# Nanobody design against a Stage 0 sporulation protein A homolog

The site on this target, a Stage 0 sporulation protein A homolog from Pseudobacteroides, poses a problem of mixed chemistry. Its helices present phenylalanine, leucine and valine side chains among acidic and basic ones. A binder has to cover the nonpolar surface while leaving the neighboring charges either water or a polar partner. Every structure here is a model, and each stated effect on binding comes from a calculation on the interface rather than from a measurement.

Target sequence: MYSIILISNDNFGNSLKKELRKRKFKMFFSSKPKPGLDKAKTKRPDILIINYVFKGSFMLFDMIKEIRSDSTLKNSLVFILSENKDEFDKVLAIELGADEYMVKPVDINQILFKLKCLLRYKKNILH

Starting nanobody sequence: QVQLVESGGGLVQAGGSLRLSCAASGFDFSRSFMGWYRQAPGKEREFVAAIRLLTGITYYADSVKGRFTISRDNAKNTVYLQMNSLKPEDTAVYYCAVFERPGGSRGSMNYYWGQGTQVTVSS

Predicted structure:
């Protein structure tokens, strides 16, 4: 059973949380990035989903770098849901270590499909 | 150590042109992007343009497309931002940035900033 922390401050995040629980994921939640990251370091989730509107792009980028440098989280999957359509910010997020970056609005079924693909890939690498 | 030196800022009239330069050293050119961000007083730093140094693939903010052109000179380890048809809204401090992946490790990219160069566009 895979575990997910969802860092989110909107109603889309609430809907996503419900759908992921239907799919038998163990769910953790935070409404803010820093407390969310602190909880992730304790709970050691398989996936971090970040659905949060940062004041500037580099706050997100700094968070991705922190995840990748942390000994407990460096191999966790990082899934970004963002309203930022800037193509370079997407490219940079991936280069910094995000596994997926989706621009909202996005269908929850597309998110579930991408999560399934990423988890299969992670399972194969760890074996 | 990554070092960045911007130049070419100044005062220019609306409709005019400026060319910014950023000379950079201390990083692996083949795995890096370089680019420009800008920050107006009281605003967040915003993306302007970037180039993947190995391939020359370019990226632009919508607000500057068609007016600004980023280019590179591999022999001088320098990128340029040609700014044409300047508007008062382009007034900002322009920062050069390097996005470097040390050692080729996926997910380990670092980013570095220059000191900034002031561009002022008067009406």
């Amino acid at each position: 059973m895979y575990s997910i922390i969802l860092i989110s401050n909107d109603n889309f995040g609430n809907s996503l949380k419900k759908e992921l629980r239907k799919r038998k994921f163990k769910m953790f939640f935070s409404s803010k990035p820093k407390p969310g990251l602190d909880k992730a370091k304790t709970k050691r989730p398989d996936i971090l989903i970040i659905n949060y509107v940062f004041k500037g792009s580099f706050m997100l980028f700094d968070m991705i770098k922190e995840i990748r440098s942390d000994s407990t989280l460096k191999n966790s999957l990082v899934f970004i849901l963002s309203e930022n359509k800037d193509e370079f910010d997407k490219v940079l997020a991936i280069e910094l270590g995000a596994d997926e970056y989706m621009v909202k609005p996005v269908d929850i079924n597309q998110i579930l499909f991408k999560l399934k693909c990423l988890l299969r890939y992670k399972k194969n690498i760890l074996h | 150590q990554v070092q960045l030196v911007e130049s070419g800022g100044g005062l220019v009239q609306a409709g005019g042109s400026l060319r910014l330069s950023c000379a950079a050293s201390g990083f692996d050119f083949s795995r890096s992007f370089m680019g420009w961000y800008r920050q107006a007083p009281g605003k967040e730093r915003e993306f302007v343009a970037a180039i993947r140094l190995l391939t020359g693939i370019t990226y632009y903010a919508d607000s500057v497309k068609g007016r600004f052109t980023i280019s590179r000179d591999n022999a001088k380890n320098t990128v340029y931002l040609q700014m044409n048809s300047l508007k008062p809204e382009d007034t900002a401090v322009y920062y050069c940035a390097v996005f470097e992946r040390p050692g080729g490790s996926r997910g380990s990219m670092n980013y570095y900033w220059g000191q900034g160069t002031q561009v002022t566009v008067s009406s």

In the starting model, the binder's Phe33 in CDR1, Ala50 and Tyr59 in CDR2, Phe99 in CDR3 and framework Phe47 gather around target Phe88. The binder's Tyr37, Phe99, Tyr111 and Trp113 meet target Phe58, while its Arg52 and Arg101 form salt bridges with target Glu95. All mutations are in the binder, and each mutant is built from and compared with the best design so far.

1. Phe99Asn and Gly107Ser, both in CDR3, together make predicted affinity fall sharply. Phe99 originally lies against target Phe58, Phe88 and Leu92, whereas Gly107 only grazes target Arg68 and Leu96. The mutant cannot be placed reliably, so its contacts are unknown. A small polar amide in place of a ring among nonpolar neighbors is the likelier cause, though this pair alone cannot show that.

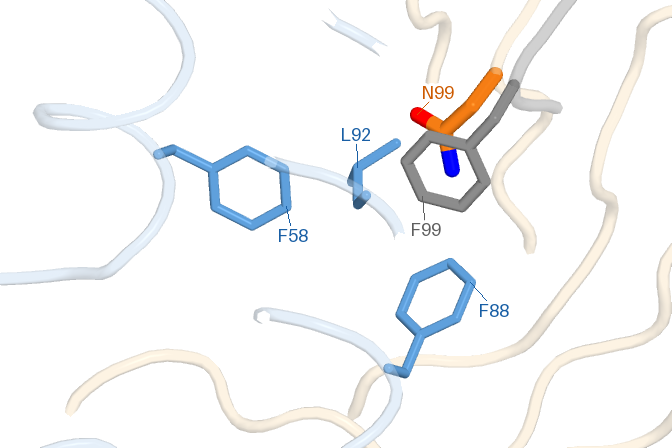
Phe99Asn is shown with the old side chain in gray, the new one in orange, and target Phe58, Phe88 and Leu92 in blue. In every panel, a dashed line is a polar contact in that particular model; the description keeps to bonds found in a majority of the models.

2. Tyr59Ile in CDR2, combined with Asn110Leu in CDR3, is expected to hurt binding. Tyr59 rests on target Glu87, Phe88 and Val91, and Asn110 hydrogen-bonds to target Lys65. Isoleucine lacks the flat ring and leucine lacks the amide, so either could be responsible, and the mutant's pose is too uncertain to tell.

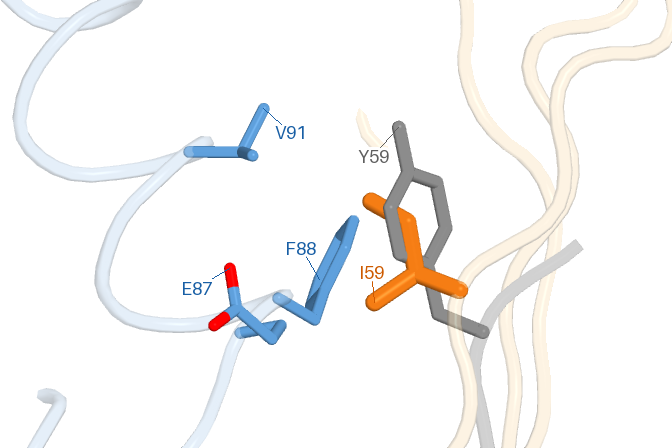
Tyr59Ile is shown beside target Glu87, Phe88 and Val91.

3. Gly107Ser alone leaves predicted affinity about the same and is not kept. Glycine brushes target Arg68 and Leu96, and serine finds no lasting partner. This points to Phe99Asn as the damaging mutation in the first mutant.

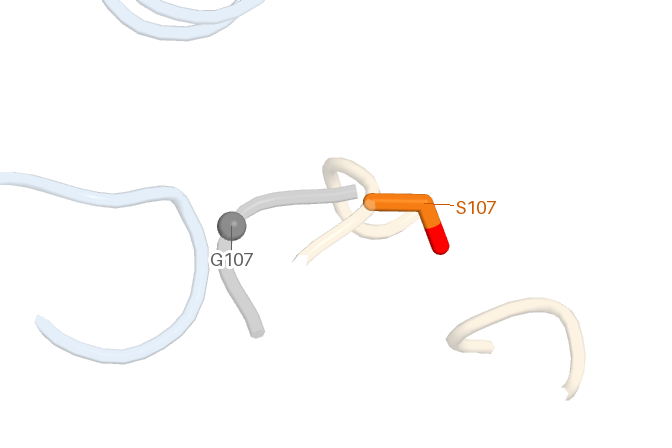
Gly107Ser is shown with the old binder laid onto the new pose and no target residue near enough to draw.

4. With Phe99Tyr, predicted affinity falls. Tyrosine retains the ring that meets target Phe58, Phe88 and Leu92, but adds a hydroxyl. No dependable pose emerges, although a plausible reading is that this nonpolar patch offers the hydroxyl neither room nor a partner.

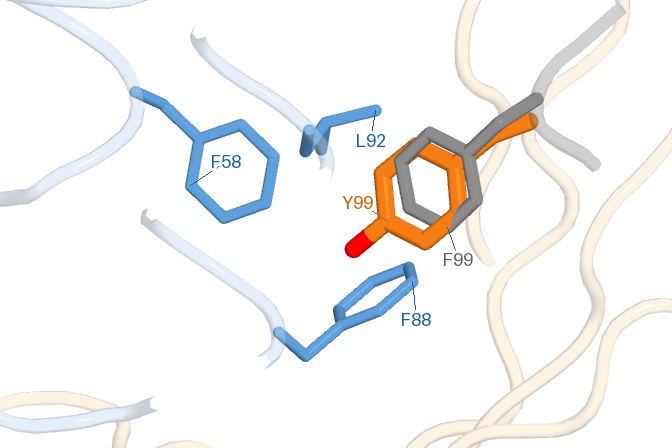
Phe99Tyr appears with target Phe58, Phe88 and Leu92.

5. Phe99Val is also expected to hurt, and its contacts cannot be assigned with confidence. Valine is nonpolar but short, and probably cannot span target Phe58, Phe88 and Leu92 as phenylalanine does. Hydrophobic character alone seems insufficient here.

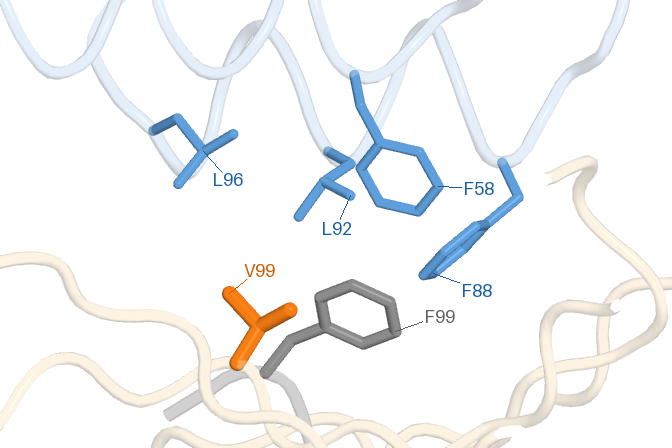
Phe99Val is drawn with target Phe58, Phe88, Leu92 and Leu96.

6. Phe99Arg brings a large fall in predicted affinity. The model gives no trustworthy placement, but a charged group is costly to remove from water, and the ring's former partners, target Phe58, Phe88 and Leu92, offer no opposite charge. The starting nanobody remains the best design so far.

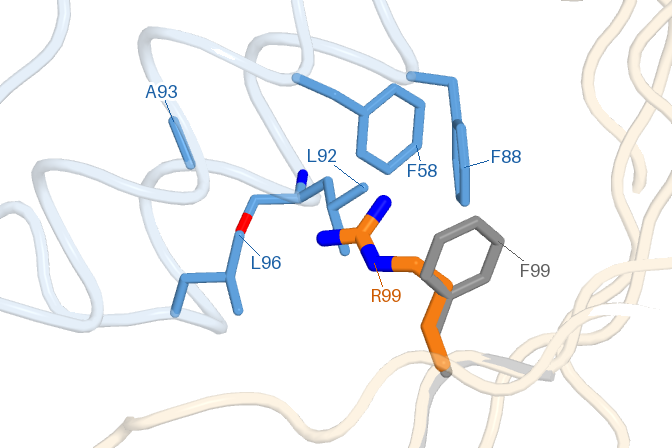
Phe99Arg is laid onto the earlier design's pose beside target Phe58, Phe88, Leu92, Ala93 and Leu96.

7. Arg106Lys in CDR3 makes little difference to predicted affinity and is set aside. Arginine only just reaches target Asp99, while lysine forms a salt bridge with it and lies against target Gly97. The lysine also sits near the positive charge of target Arg68, which may cancel the gain.

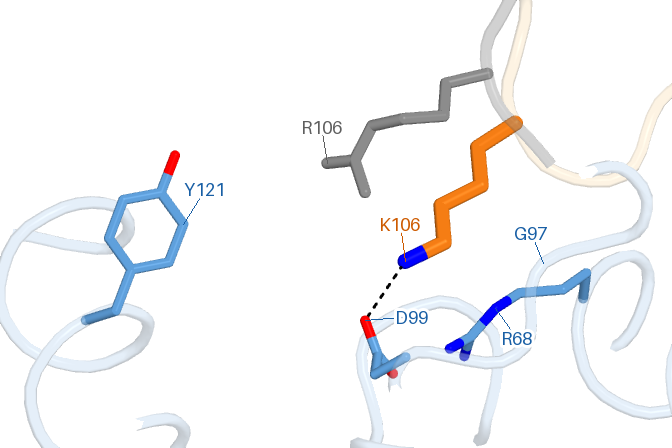
Arg106Lys is shown with target Arg68, Gly97, Asp99 and Tyr121.

8. With Tyr111Trp in CDR3, predicted affinity rises, and this mutant becomes the best design so far. Tyrosine contacts target Phe58, Phe61 and Lys65 and hydrogen-bonds to the side chain and backbone of target Asp62. Tryptophan gives up those bonds but keeps the packing and extends it to target Asp62 and Leu96. Elsewhere, binder Arg106 gains a hydrogen bond to the backbone of target Gly97. The wider coverage of the indole ring appears to outweigh the lost polar contacts.

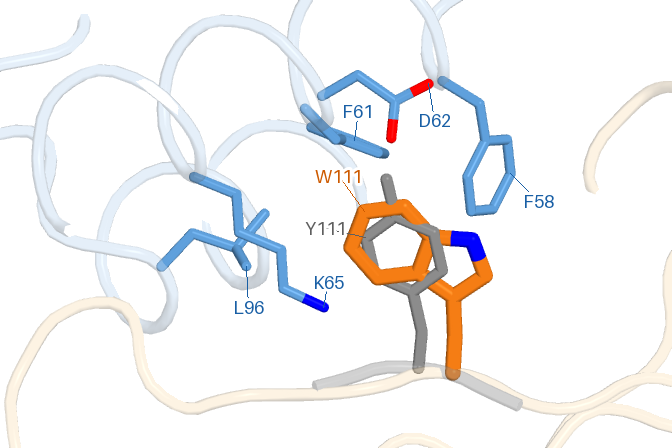
Tyr111Trp is drawn among target Phe58, Phe61, Asp62, Lys65 and Leu96.

9. Ala50Phe in CDR2 is expected to hurt badly. The alanine methyl touches target Phe88, which is already surrounded by binder rings. Another ring probably overcrowds that space, though there is no reliable model of the mutant complex to confirm it.

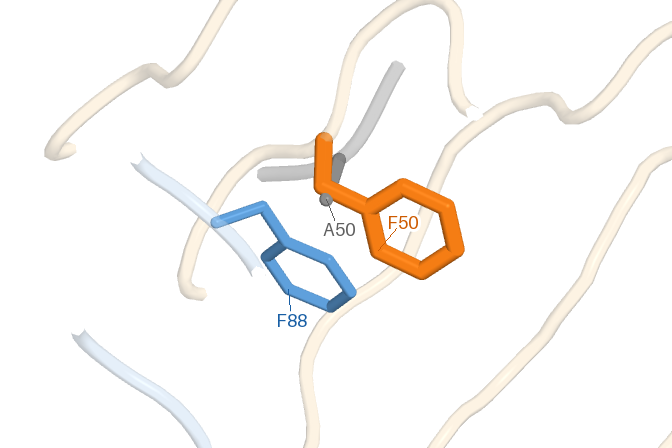
Ala50Phe is shown next to target Phe88.

10. Phe33Tyr in CDR1 raises predicted affinity and is carried forward with Trp111. The ring still lies against target Phe88, Val91 and Glu95, and the residue now also hydrogen-bonds to that glutamate. The same added hydroxyl is unfavorable at binder position 99, and the likely difference is that here it has a carboxylate within reach.

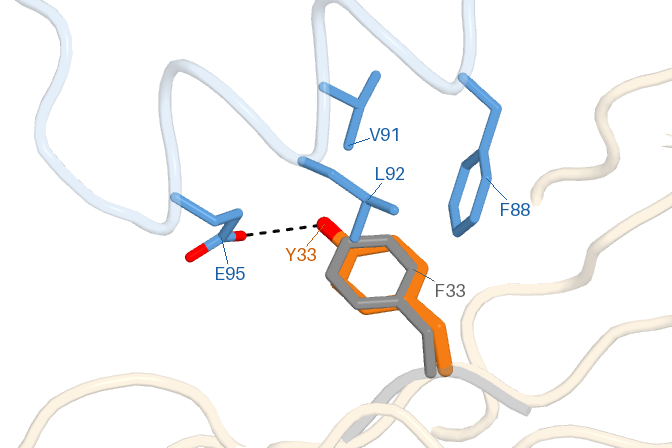
Phe33Tyr appears with target Phe88, Val91, Leu92 and Glu95.

11. After Gly107Arg, predicted affinity is essentially unchanged, so glycine stays. Glycine has no persistent contact in this design, whereas arginine reaches target Gly97 and forms a salt bridge with target Asp99. At the rim of a site, such a pair may only repay the cost of restraining a long, well-hydrated side chain.

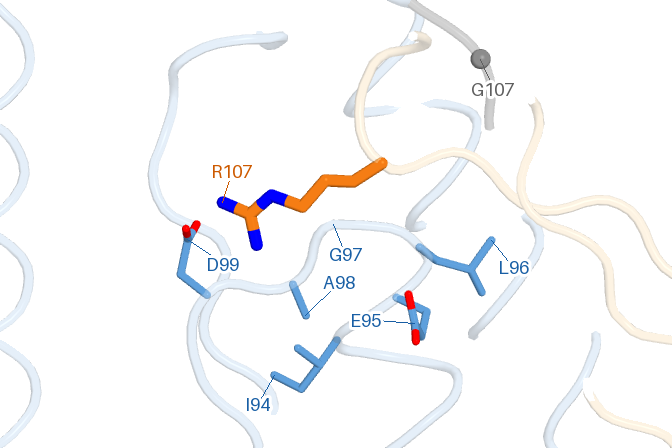
Gly107Arg is shown near target Ile94 through Asp99, with the old binder laid onto the new pose.

12. Pairing Ala50Met with Trp111Met lowers predicted affinity steeply. Met50 touches target Phe88, as alanine does. Met111 keeps target Phe58 and Leu96 and adds Leu92, but loses Phe61 and Asp62. The hydrogen bonds from binder Met109 and Asn110 to target Lys65 also disappear. Crowding at position 50 and loss of the broad ring at 111 could both contribute, and their shares cannot be separated.

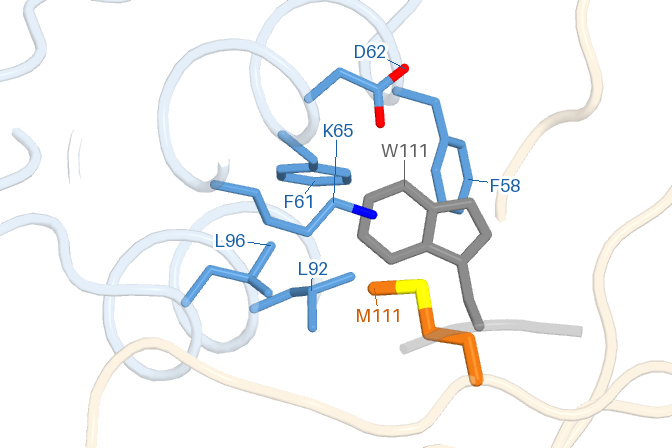
Trp111Met is drawn with target Phe58, Phe61, Asp62, Lys65, Leu92 and Leu96.

13. Pro102Gly and Met109Leu, both in CDR3, are together expected to help, and both enter the best design so far. Position 102 has no stable target contact before or after. Leu109 preserves the backbone hydrogen bond to target Lys65 and the contact with target Leu96, but no longer meets Glu95, while binder Arg106 comes to rest against target Arg68. These contacts do not clearly explain the gain. The loop may settle differently, but neither mutation can be credited alone.

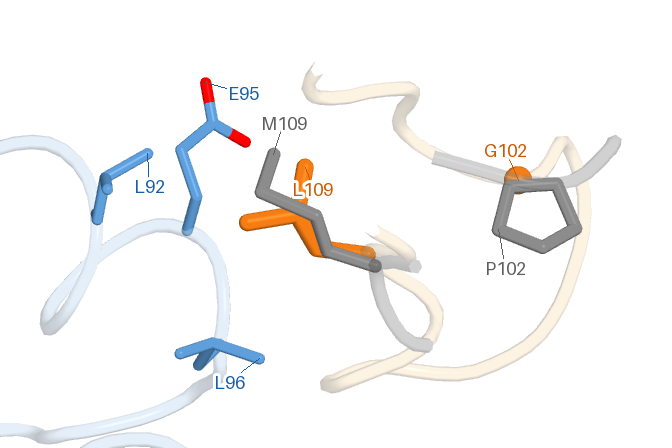
Met109Leu and Pro102Gly are shown with target Leu92, Glu95 and Leu96.

14. When Tyr59Ile is combined with Gly107Gln, predicted affinity falls a long way. Tyr59 covers target Glu87, Phe88 and Val91, while Gly107 merely skims target Lys65, Arg68, Glu95 and Leu96. The new contacts are unresolved. Because position 107 tolerates serine and arginine, suspicion rests mainly on the loss of the tyrosine.

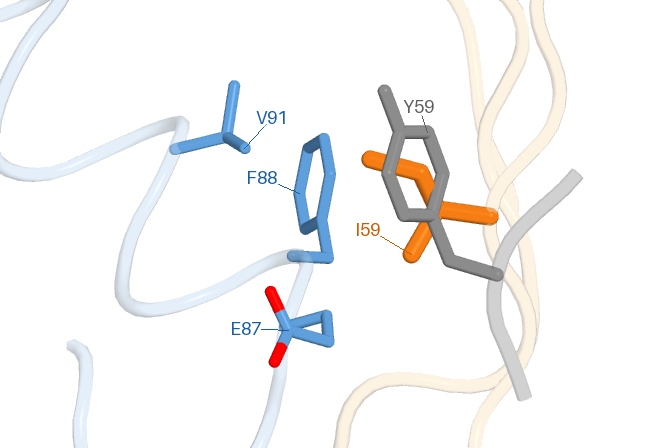
Tyr59Ile appears alongside target Glu87, Phe88 and Val91.

15. The reversion Trp111Tyr is expected to hurt. Tyrosine recovers a hydrogen bond to target Asp62 and touches target Phe58, Lys65 and Leu96, but loses tryptophan's packing against Phe61 and Asp62. Binder Arg106 also loses its bond to the backbone of target Gly97. As in mutant 8, the larger ring seems valuable because it reaches target Phe61 and Leu96 at once.

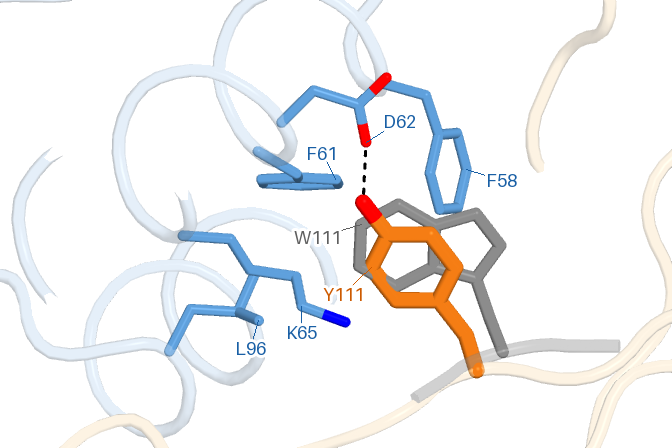
Trp111Tyr is shown among target Phe58, Phe61, Asp62, Lys65 and Leu96.

16. Tyr59Asp causes a large drop in predicted affinity and leaves the binding geometry uncertain. It removes the ring that covers target Glu87, Phe88 and Val91, and would put a negative charge near that glutamate. Lost packing and repulsion are both reasonable explanations.

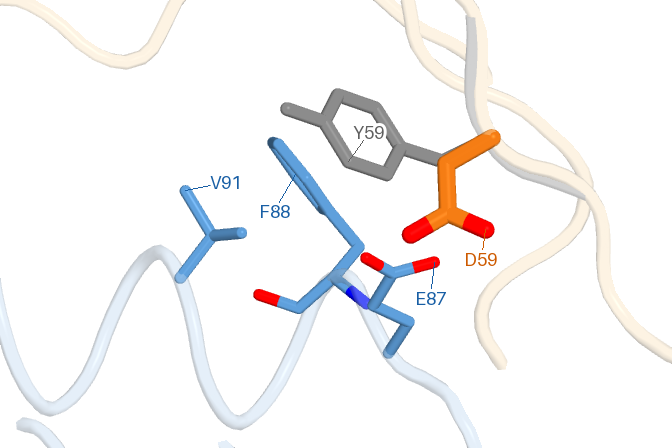
Tyr59Asp is laid onto the earlier design's pose beside target Glu87, Phe88 and Val91.

17. Phe99Tyr, now made in the updated design, is expected to hurt severely. Tyrosine still contacts target Phe58, Phe88 and Leu92, and binder Trp111 even gains a contact with target Lys65, so lost contacts do not account for the result. The hydroxyl makes no hydrogen bond to the target, which fits a penalty for burying an unpaired polar group.

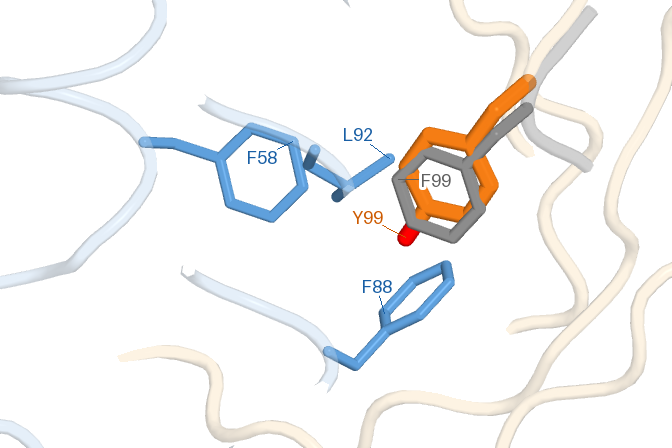
Phe99Tyr is drawn beside target Phe58, Phe88 and Leu92.

18. Gly107Arg, this time in the loop carrying Gly102 and Leu109, leaves predicted affinity about level and is not adopted. In place of glycine's glancing contacts, arginine lies against target Gly97, pairs with Asp99 and hydrogen-bonds to the target backbone at Ile94, Gly97 and Ala98. Binder Arg101 and Leu109 gain packing against target Glu95 and Leu92, respectively. However, Arg107 takes over from binder Arg106 as the like charge near target Arg68. Arg106 gains a bond to that residue's backbone but loses its packing there and its bond to target Gly97. The neighboring binder arginines seem largely to trade interactions.

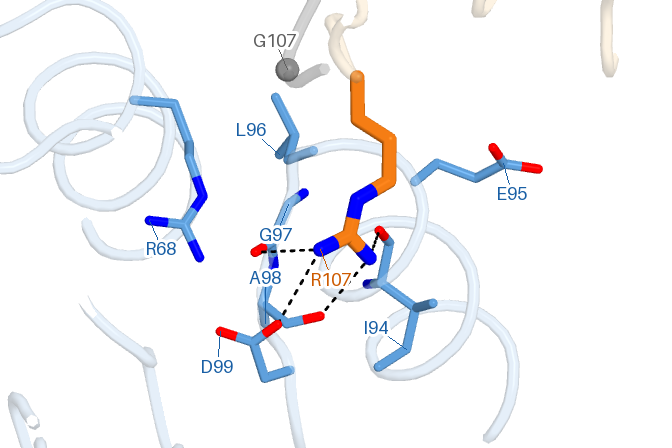
Gly107Arg is shown with target Arg68 and Ile94 through Asp99.

The best design overall carries Phe33Tyr, Pro102Gly, Met109Leu and Tyr111Trp. Its predicted affinity is far above that of the starting nanobody, and its interface is modelled with confidence.

Final sequence: QVQLVESGGGLVQAGGSLRLSCAASGFDFSRSYMGWYRQAPGKEREFVAAIRLLTGITYYADSVKGRFTISRDNAKNTVYLQMNSLKPEDTAVYYCAVFERGGGSRGSLNWYWGQGTQVTVSS

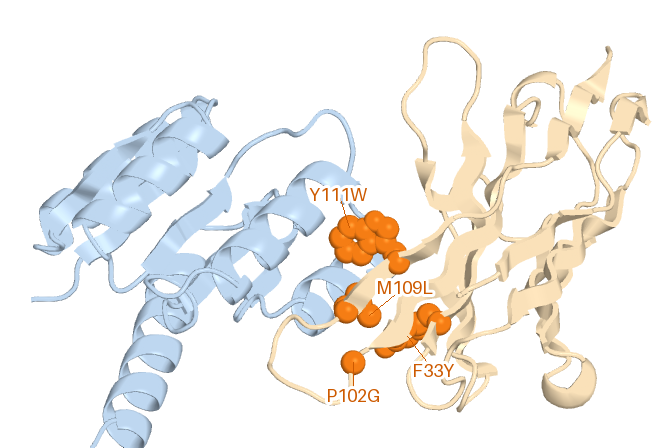
The whole final complex is shown with the target in pale blue, the binder in pale orange, and the side chains that differ from the start as orange spheres.

Against this target, the predictions favor an aromatic core fitted around target Phe58 and Phe88. Binder position 99 meets both and does best with phenylalanine, ahead of every smaller, polar or charged replacement tried. Position 111 favors tryptophan, which spans target Phe58, Phe61, Asp62 and Leu96. Tyrosine suits position 33, where its hydroxyl can pair with target Glu95, and is worth keeping at 59, over target Glu87, Phe88 and Val91. Position 50 appears to need a small side chain such as alanine, and Gly102 and Leu109 are favored as a pair.

Around that core, the final model pairs binder Arg101 with target Glu95 and binder Asn110 with target Lys65, though neither is tested alone. New salt bridges from binder positions 106 and 107 bring no clear predicted gain. The changes to avoid, according to the predictions, are a polar group at 99, bulk at 50, a negative charge at 59, and a smaller side chain in place of the rings at 59, 99 or 111.